Designing a nanobody against a Kocuria chagasin-domain protein

Target sequence: MPGRSQSLDLEVGEKAYIDLGEVNIGVGDTWGAAGDFDQEVVSTDVDHQNCGDAPGSPCTGPNSFVVEGLSPGSTTVNLQYCFRSEIELGCPGGVEPDAKTREPIVLEVTVH

Starting nanobody: QVQLQESGGGLVQPGGSLRLSCAASGDIFGNYNMGWYRQAPGHQRELVAVKSSGFMTFYTESVKGRFTISRDNARKMVYLQMNSLKPEDTAVYYCNAADKGAINLPPSKYGYWGQGTQVTVSS

The target is a proteinase inhibitor I42 chagasin domain-containing protein from Kocuria, possibly just one domain of it, and the site lies along its strands. The nanobody's CDR2 pairs backbones with target Y17 and D19, and CDR3 with target S7 and D9. Framework residues E61 and K64 both contact target Y17 and form salt bridges with target K15 and D47, respectively.

Every structure and binding effect described here is computed, not measured. Numbering is sequential along each chain rather than by an antibody scheme. Mutations are always in the nanobody, and each design is compared with the parent sequence, the best one so far.

1. We begin with G to L at position 101 in CDR3, where the glycine backbone hydrogen-bonds to target Q6. The design is a much poorer predicted binder and has no reliable docked structure. Glycine may give the loop room or backbone freedom that leucine restricts.

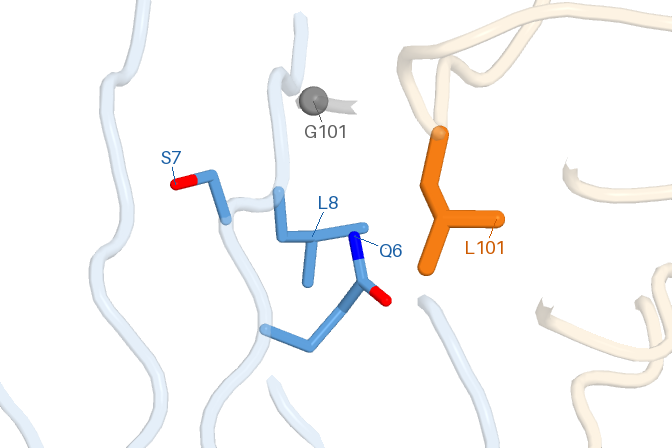
G to L at position 101 overlaid on the parent's pose near target Q6, S7 and L8, with the old side chain gray, the new one orange and target residues blue. Dashes in these pictures mark polar contacts in a single prediction; a bond that most other predictions lack is treated as absent in the text.

2. This design combines F to D at position 58 with G to I at position 101. F58, in CDR2, rests on target Q6, L8 and I18, while G101 bonds to target Q6. The pair is predicted to impair binding severely, and the model cannot place the nanobody with confidence. A charge against nonpolar residues or a branched side chain in the loop could be responsible.

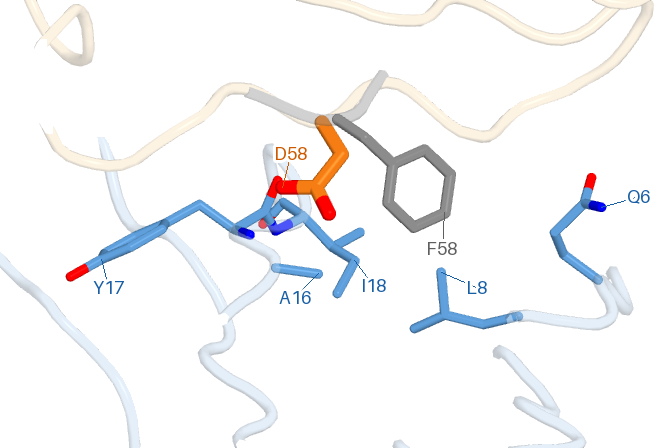
F to D at position 58 overlaid on the parent's pose, with target Q6, L8 and I18.

3. Next comes P to R at position 106, a CDR3 proline lying against target E11. This design is expected to be a far stronger binder. Arginine forms a salt bridge with target E14, although L105 loses its backbone hydrogen bond to target D9. A long, positive side chain probably suits this acidic stretch. The design becomes the parent sequence.

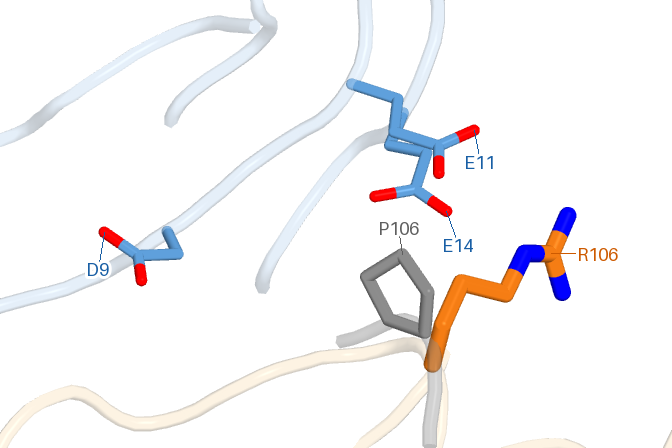
P to R at position 106, with target D9, E11 and E14.

4. F to R at position 58 replaces the ring that covers target Q6, L8 and I18. The mutation is computed to be highly unfavorable, and no dependable pose emerges. Arginine's charged tip is presumably ill suited to the leucine and isoleucine there.

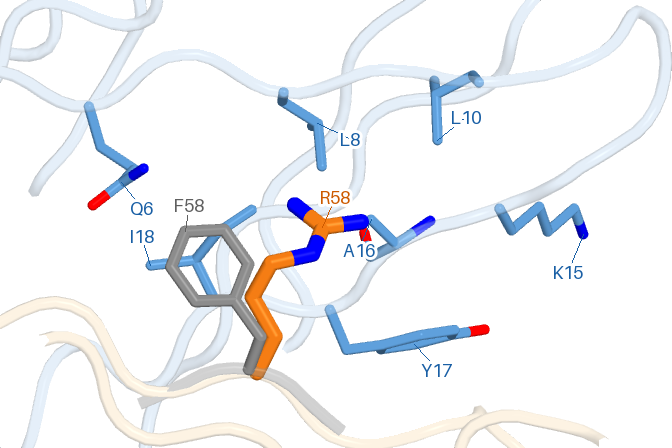
F to R at position 58 overlaid on the parent's pose, with target Q6, L8, L10 and I18.

5. F to D at position 58 now appears alone, again removing the ring from target Q6, L8 and I18. The result is a much poorer predicted binder with an uncertain placement. Aspartate is thus sufficient for a large predicted loss, and the similar result with arginine suggests that this patch wants nonpolar contact.

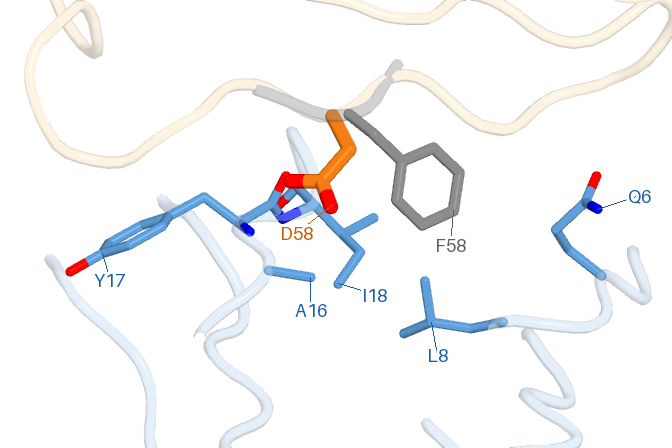
F to D at position 58 overlaid on the parent's pose, near target Q6, L8, A16 and I18.

6. Y to N at position 59 accompanies L to K at position 105. Y59 pairs its backbone with target Y17, and L105 lies against target L10 and E14. We get a design expected to be a far weaker binder, with no trustworthy pose. Lysine may cover target L10 poorly, or asparagine may destabilize the backbone pairing.

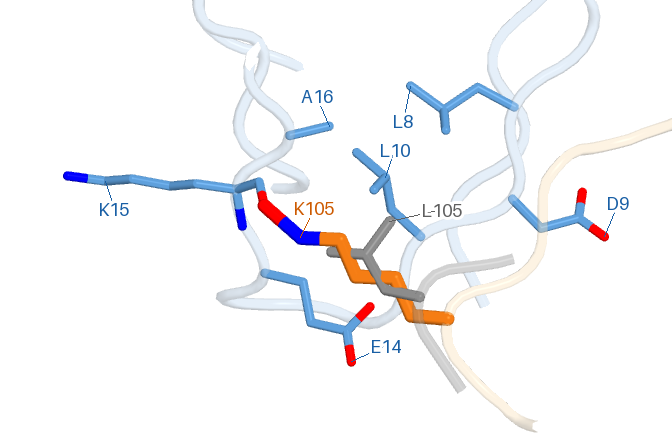
L to K at position 105, with target L10, E14 and A16.

7. Here the mutations are F to Y at position 58 and G to H at position 101. The phenylalanine contacts target Q6, L8 and I18, and the glycine bonds to target Q6. Together they are predicted to impair binding greatly, leaving the docking unresolved. A buried hydroxyl could be costly, but histidine at 101 might account for the loss by itself.

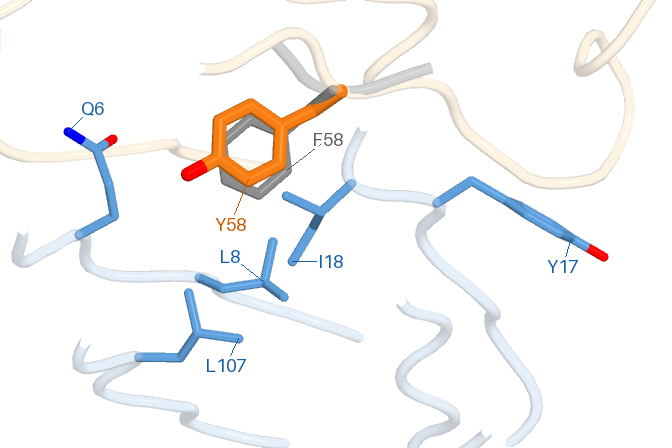
F to Y at position 58, with target Q6, L8, I18 and L107.

8. G to I at position 30 in CDR1 is paired with A to R at position 102. G30 has no consistent target contact, while A102 touches target S7 and D9. The combination is computed to be strongly unfavorable. Yet R102 forms a salt bridge with target D9 and hydrogen bonds to target S7, T110 and the L8 backbone. The nanobody's N104 and R106 also gain contacts with target D9 and E11, respectively, and I30 stays off the target. These contacts do not explain the result.

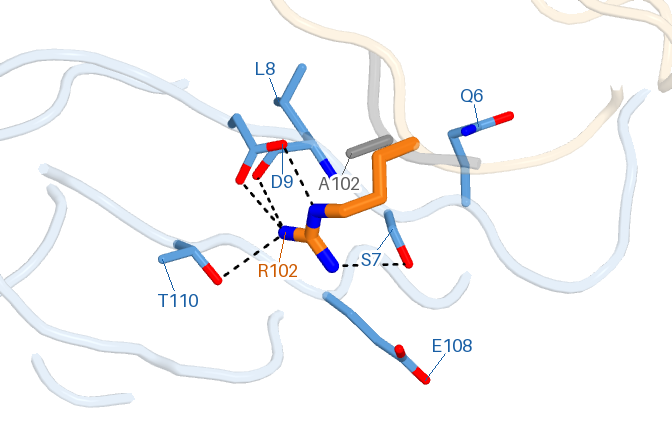
A to R at position 102, with target S7, L8, D9 and T110.

9. Consider M to L at position 56 with I to S at position 103. In the parent sequence, M56 touches target R4, Q6 and I105. I103 covers target Q6 and L8 and pairs its backbone with target S7 and D9. This is a much poorer predicted binder, without a convincing pose. Serine's small, polar side chain may leave target L8 uncovered, though the two effects cannot be separated.

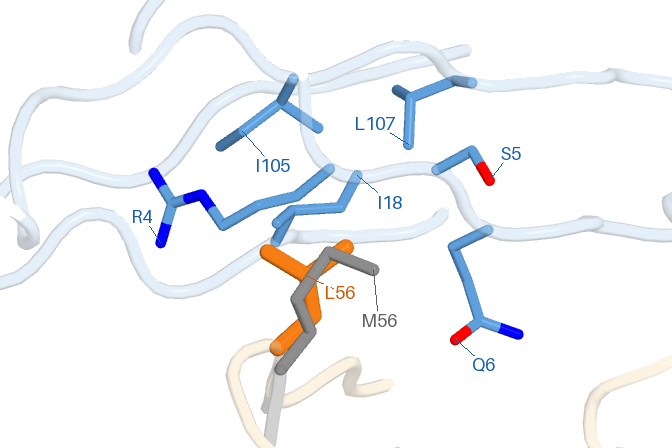
M to L at position 56, with target R4, Q6 and I105.

10. M to L at position 56 returns, now with F to G at position 55. F55 makes no lasting target contact, and M56 meets target R4, Q6 and I105. The pair is predicted to improve binding. L56 keeps target R4 and I105 but leaves Q6, while G55 stays clear. Leucine may fit more snugly, or glycine may relax the loop. Since leucine is tolerated here, serine is the likelier culprit in design 9. Both mutations enter the parent sequence.

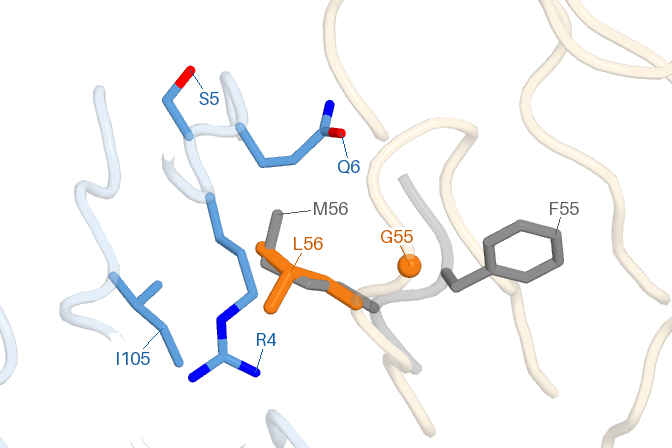
M to L at position 56 and F to G at position 55, with target R4, S5, Q6 and I105.

11. This design makes A to L at position 102 and L to I at position 105. A102 sits against target S7 and D9, and L105 against target L10 and E14. It is expected to be a weaker binder. L102 adds contact with target L8, and the nanobody's I105 keeps both partners. No lost contact explains the outcome, though extra bulk at 102 or altered branching at 105 might.

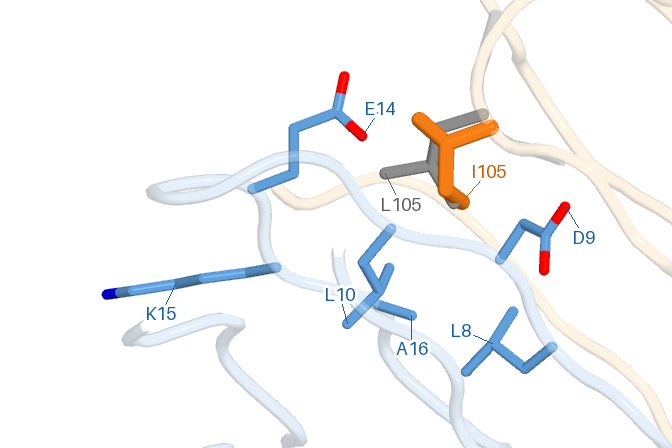
L to I at position 105, with target L8, L10 and E14.

12. G to W at position 101 comes with R to G at position 106. G101 bonds to target Q6, and R106 forms its salt bridge with target E11 in the current parent. Computation finds the pair very unfavorable. W101 only grazes target Q6 and S7, and G106 scarcely reaches target E14. Y59 also loses contact with target D19, and E61 its hydrogen bond to target Y17. Losing both CDR3 interactions plausibly loosens the wider interface.

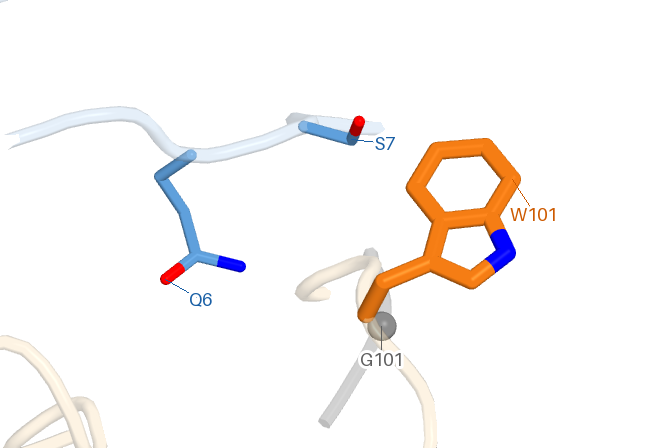
G to W at position 101, with target Q6 and S7.

13. K to R at position 100 alters a CDR3 residue with no persistent target contact. Predicted binding is essentially unchanged. Arginine also stays off the target and preserves the charge, which probably explains the neutral result. The parent sequence keeps lysine.

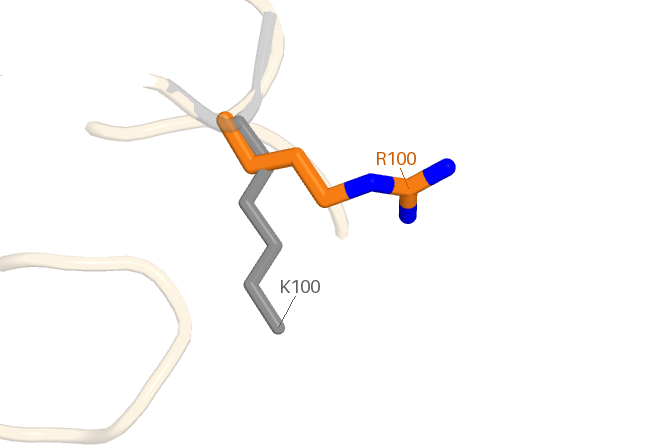
K to R at position 100, with no target residue near enough to draw.

14. Now take L to Q at position 56 and I to N at position 103. L56 touches target R4 and I105, while I103 covers target Q6 and L8 and bonds to the S7 and D9 backbones. The design is a far poorer predicted binder, and its orientation is uncertain. Polar amides are probably poor substitutes for these nonpolar side chains, though either could dominate.

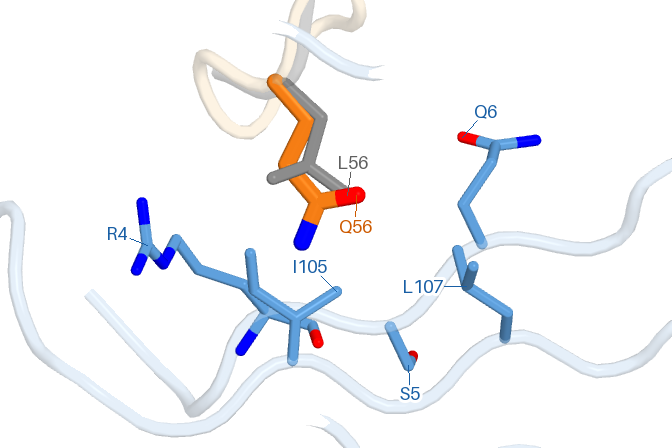
L to Q at position 56 overlaid on the parent's pose, with target R4, Q6 and I105.

15. G to Q at position 54 joins Y to H at position 59. G54 just brushes target R4, and Y59 pairs backbones with target Y17 and leans on target D19. The combination is computed to be roughly neutral. Q54 hydrogen-bonds to the target S5 backbone. H59 keeps the pairing, rests on target Y17 and hydrogen-bonds to target D19. These new bonds may merely replace bonds to water, and the parent sequence stands.

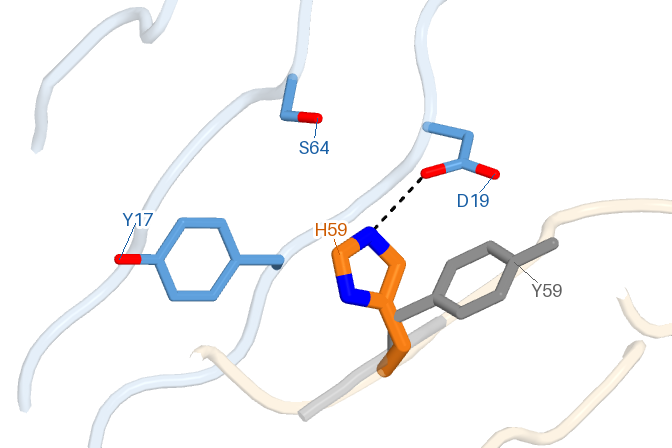
Y to H at position 59, with target Y17, D19 and S64.

16. The mutations are T to S at position 57 and G to L at position 101. T57 lies against target D19 and pairs with its backbone, while G101 bonds to target Q6. We obtain a poorer predicted binder. Both backbone bonds survive, but S57 and Y59 no longer pack against target D19. That lost packing may contribute, as may leucine, which was computed to be costly by itself in design 1.

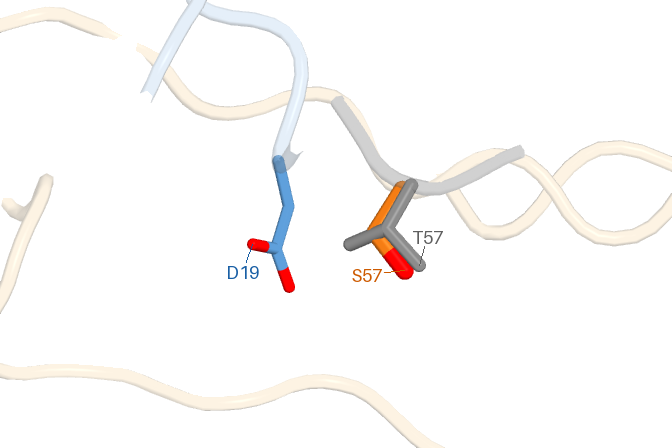
T to S at position 57, with target D19.

17. S to K at position 52 is tested with Y to F at position 59. S52 makes only glancing contact with target Q6, and Y59 engages target Y17 and D19. The pair is predicted to impair binding. K52 finds no stable partner, while F59 keeps the backbone pairing and touches both target residues. With the contacts largely intact, the cause is unclear.

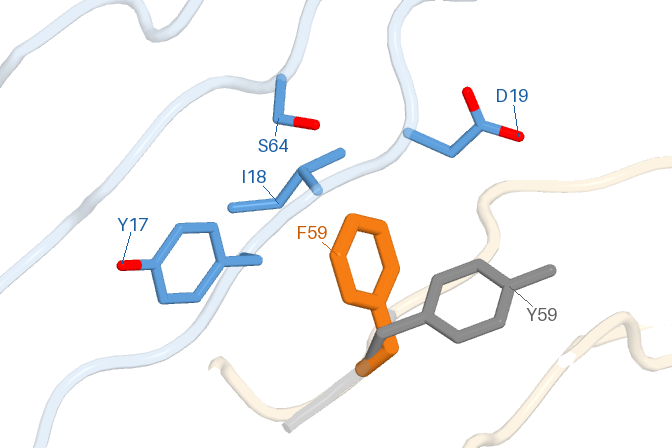
Y to F at position 59, with target Y17, I18, D19 and S64.

18. This design has L to F at position 56 and F to W at position 58. L56 meets target R4 and I105, and F58 contacts target Q6, L8, I18 and, in this parent, L107. It is expected to be a much weaker binder, and no credible pose is found. Both replacements are hydrophobic but larger, so crowding is a reasonable guess.

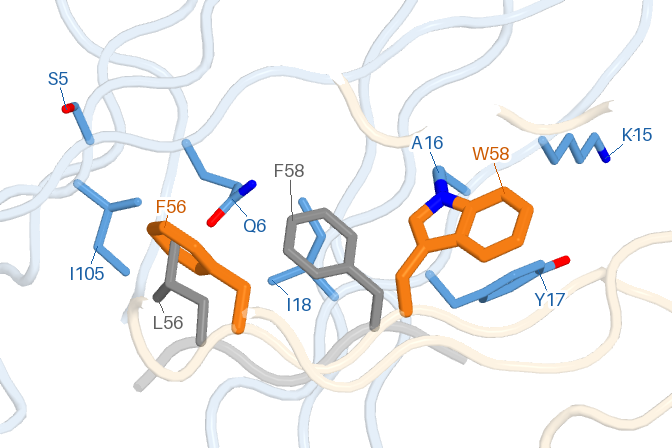
F to W at position 58 and L to F at position 56, with target Q6, I18 and I105.

19. S to L at position 52 changes a serine that lightly touches target Q6. The mutation is computed to be very unfavorable, even though leucine now packs against Q6. Together with the lysine in design 17, this suggests that the position has little room for a larger side chain.

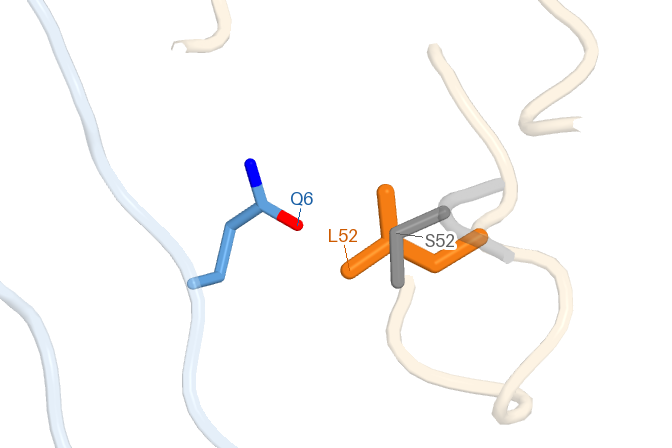
S to L at position 52, with target Q6.

The best overall is design 10, which carries F to G at position 55, M to L at position 56 and P to R at position 106. It is a much better predicted binder than the starting nanobody, although its modelled interface is only moderately confident.

Final sequence: QVQLQESGGGLVQPGGSLRLSCAASGDIFGNYNMGWYRQAPGHQRELVAVKSSGGLTFYTESVKGRFTISRDNARKMVYLQMNSLKPEDTAVYYCNAADKGAINLRPSKYGYWGQGTQVTVSS

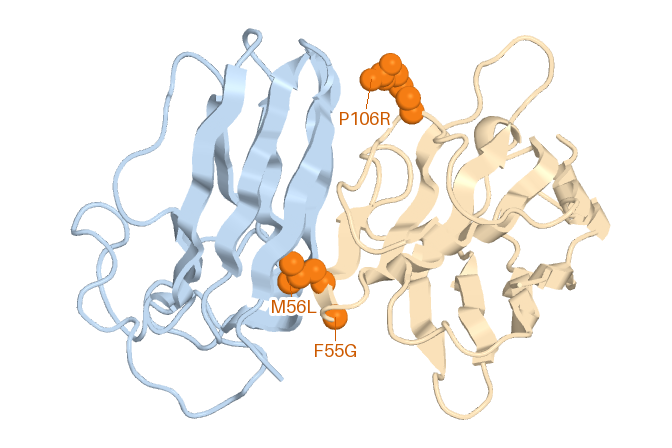
The final complex, with the target pale blue, the nanobody pale orange and side chains that differ from the start as orange spheres.

For this target, the predictions favor backbone pairing on two fronts: T57 and Y59 with target D19 and Y17, and I103 with target S7 and D9. They favor phenylalanine at 58 over target L8, I18 and L107. Aliphatic residues at 56, 103 and 105 appear to suit target I105, L8 and L10, respectively, though that evidence comes from paired mutations. The clearest predicted gain comes from arginine at 106, beside target E11 and E14. Framework E61 and K64, never varied, support the interface at target Y17 and D47.

The predictions also favor small residues at 52 and 101, and possibly at 102. They argue against a charge at 58 and, less directly, against polar residues at 56, 103 and 105 or larger side chains at 56 and 58 together. Additional contacts alone do not ensure better predicted binding.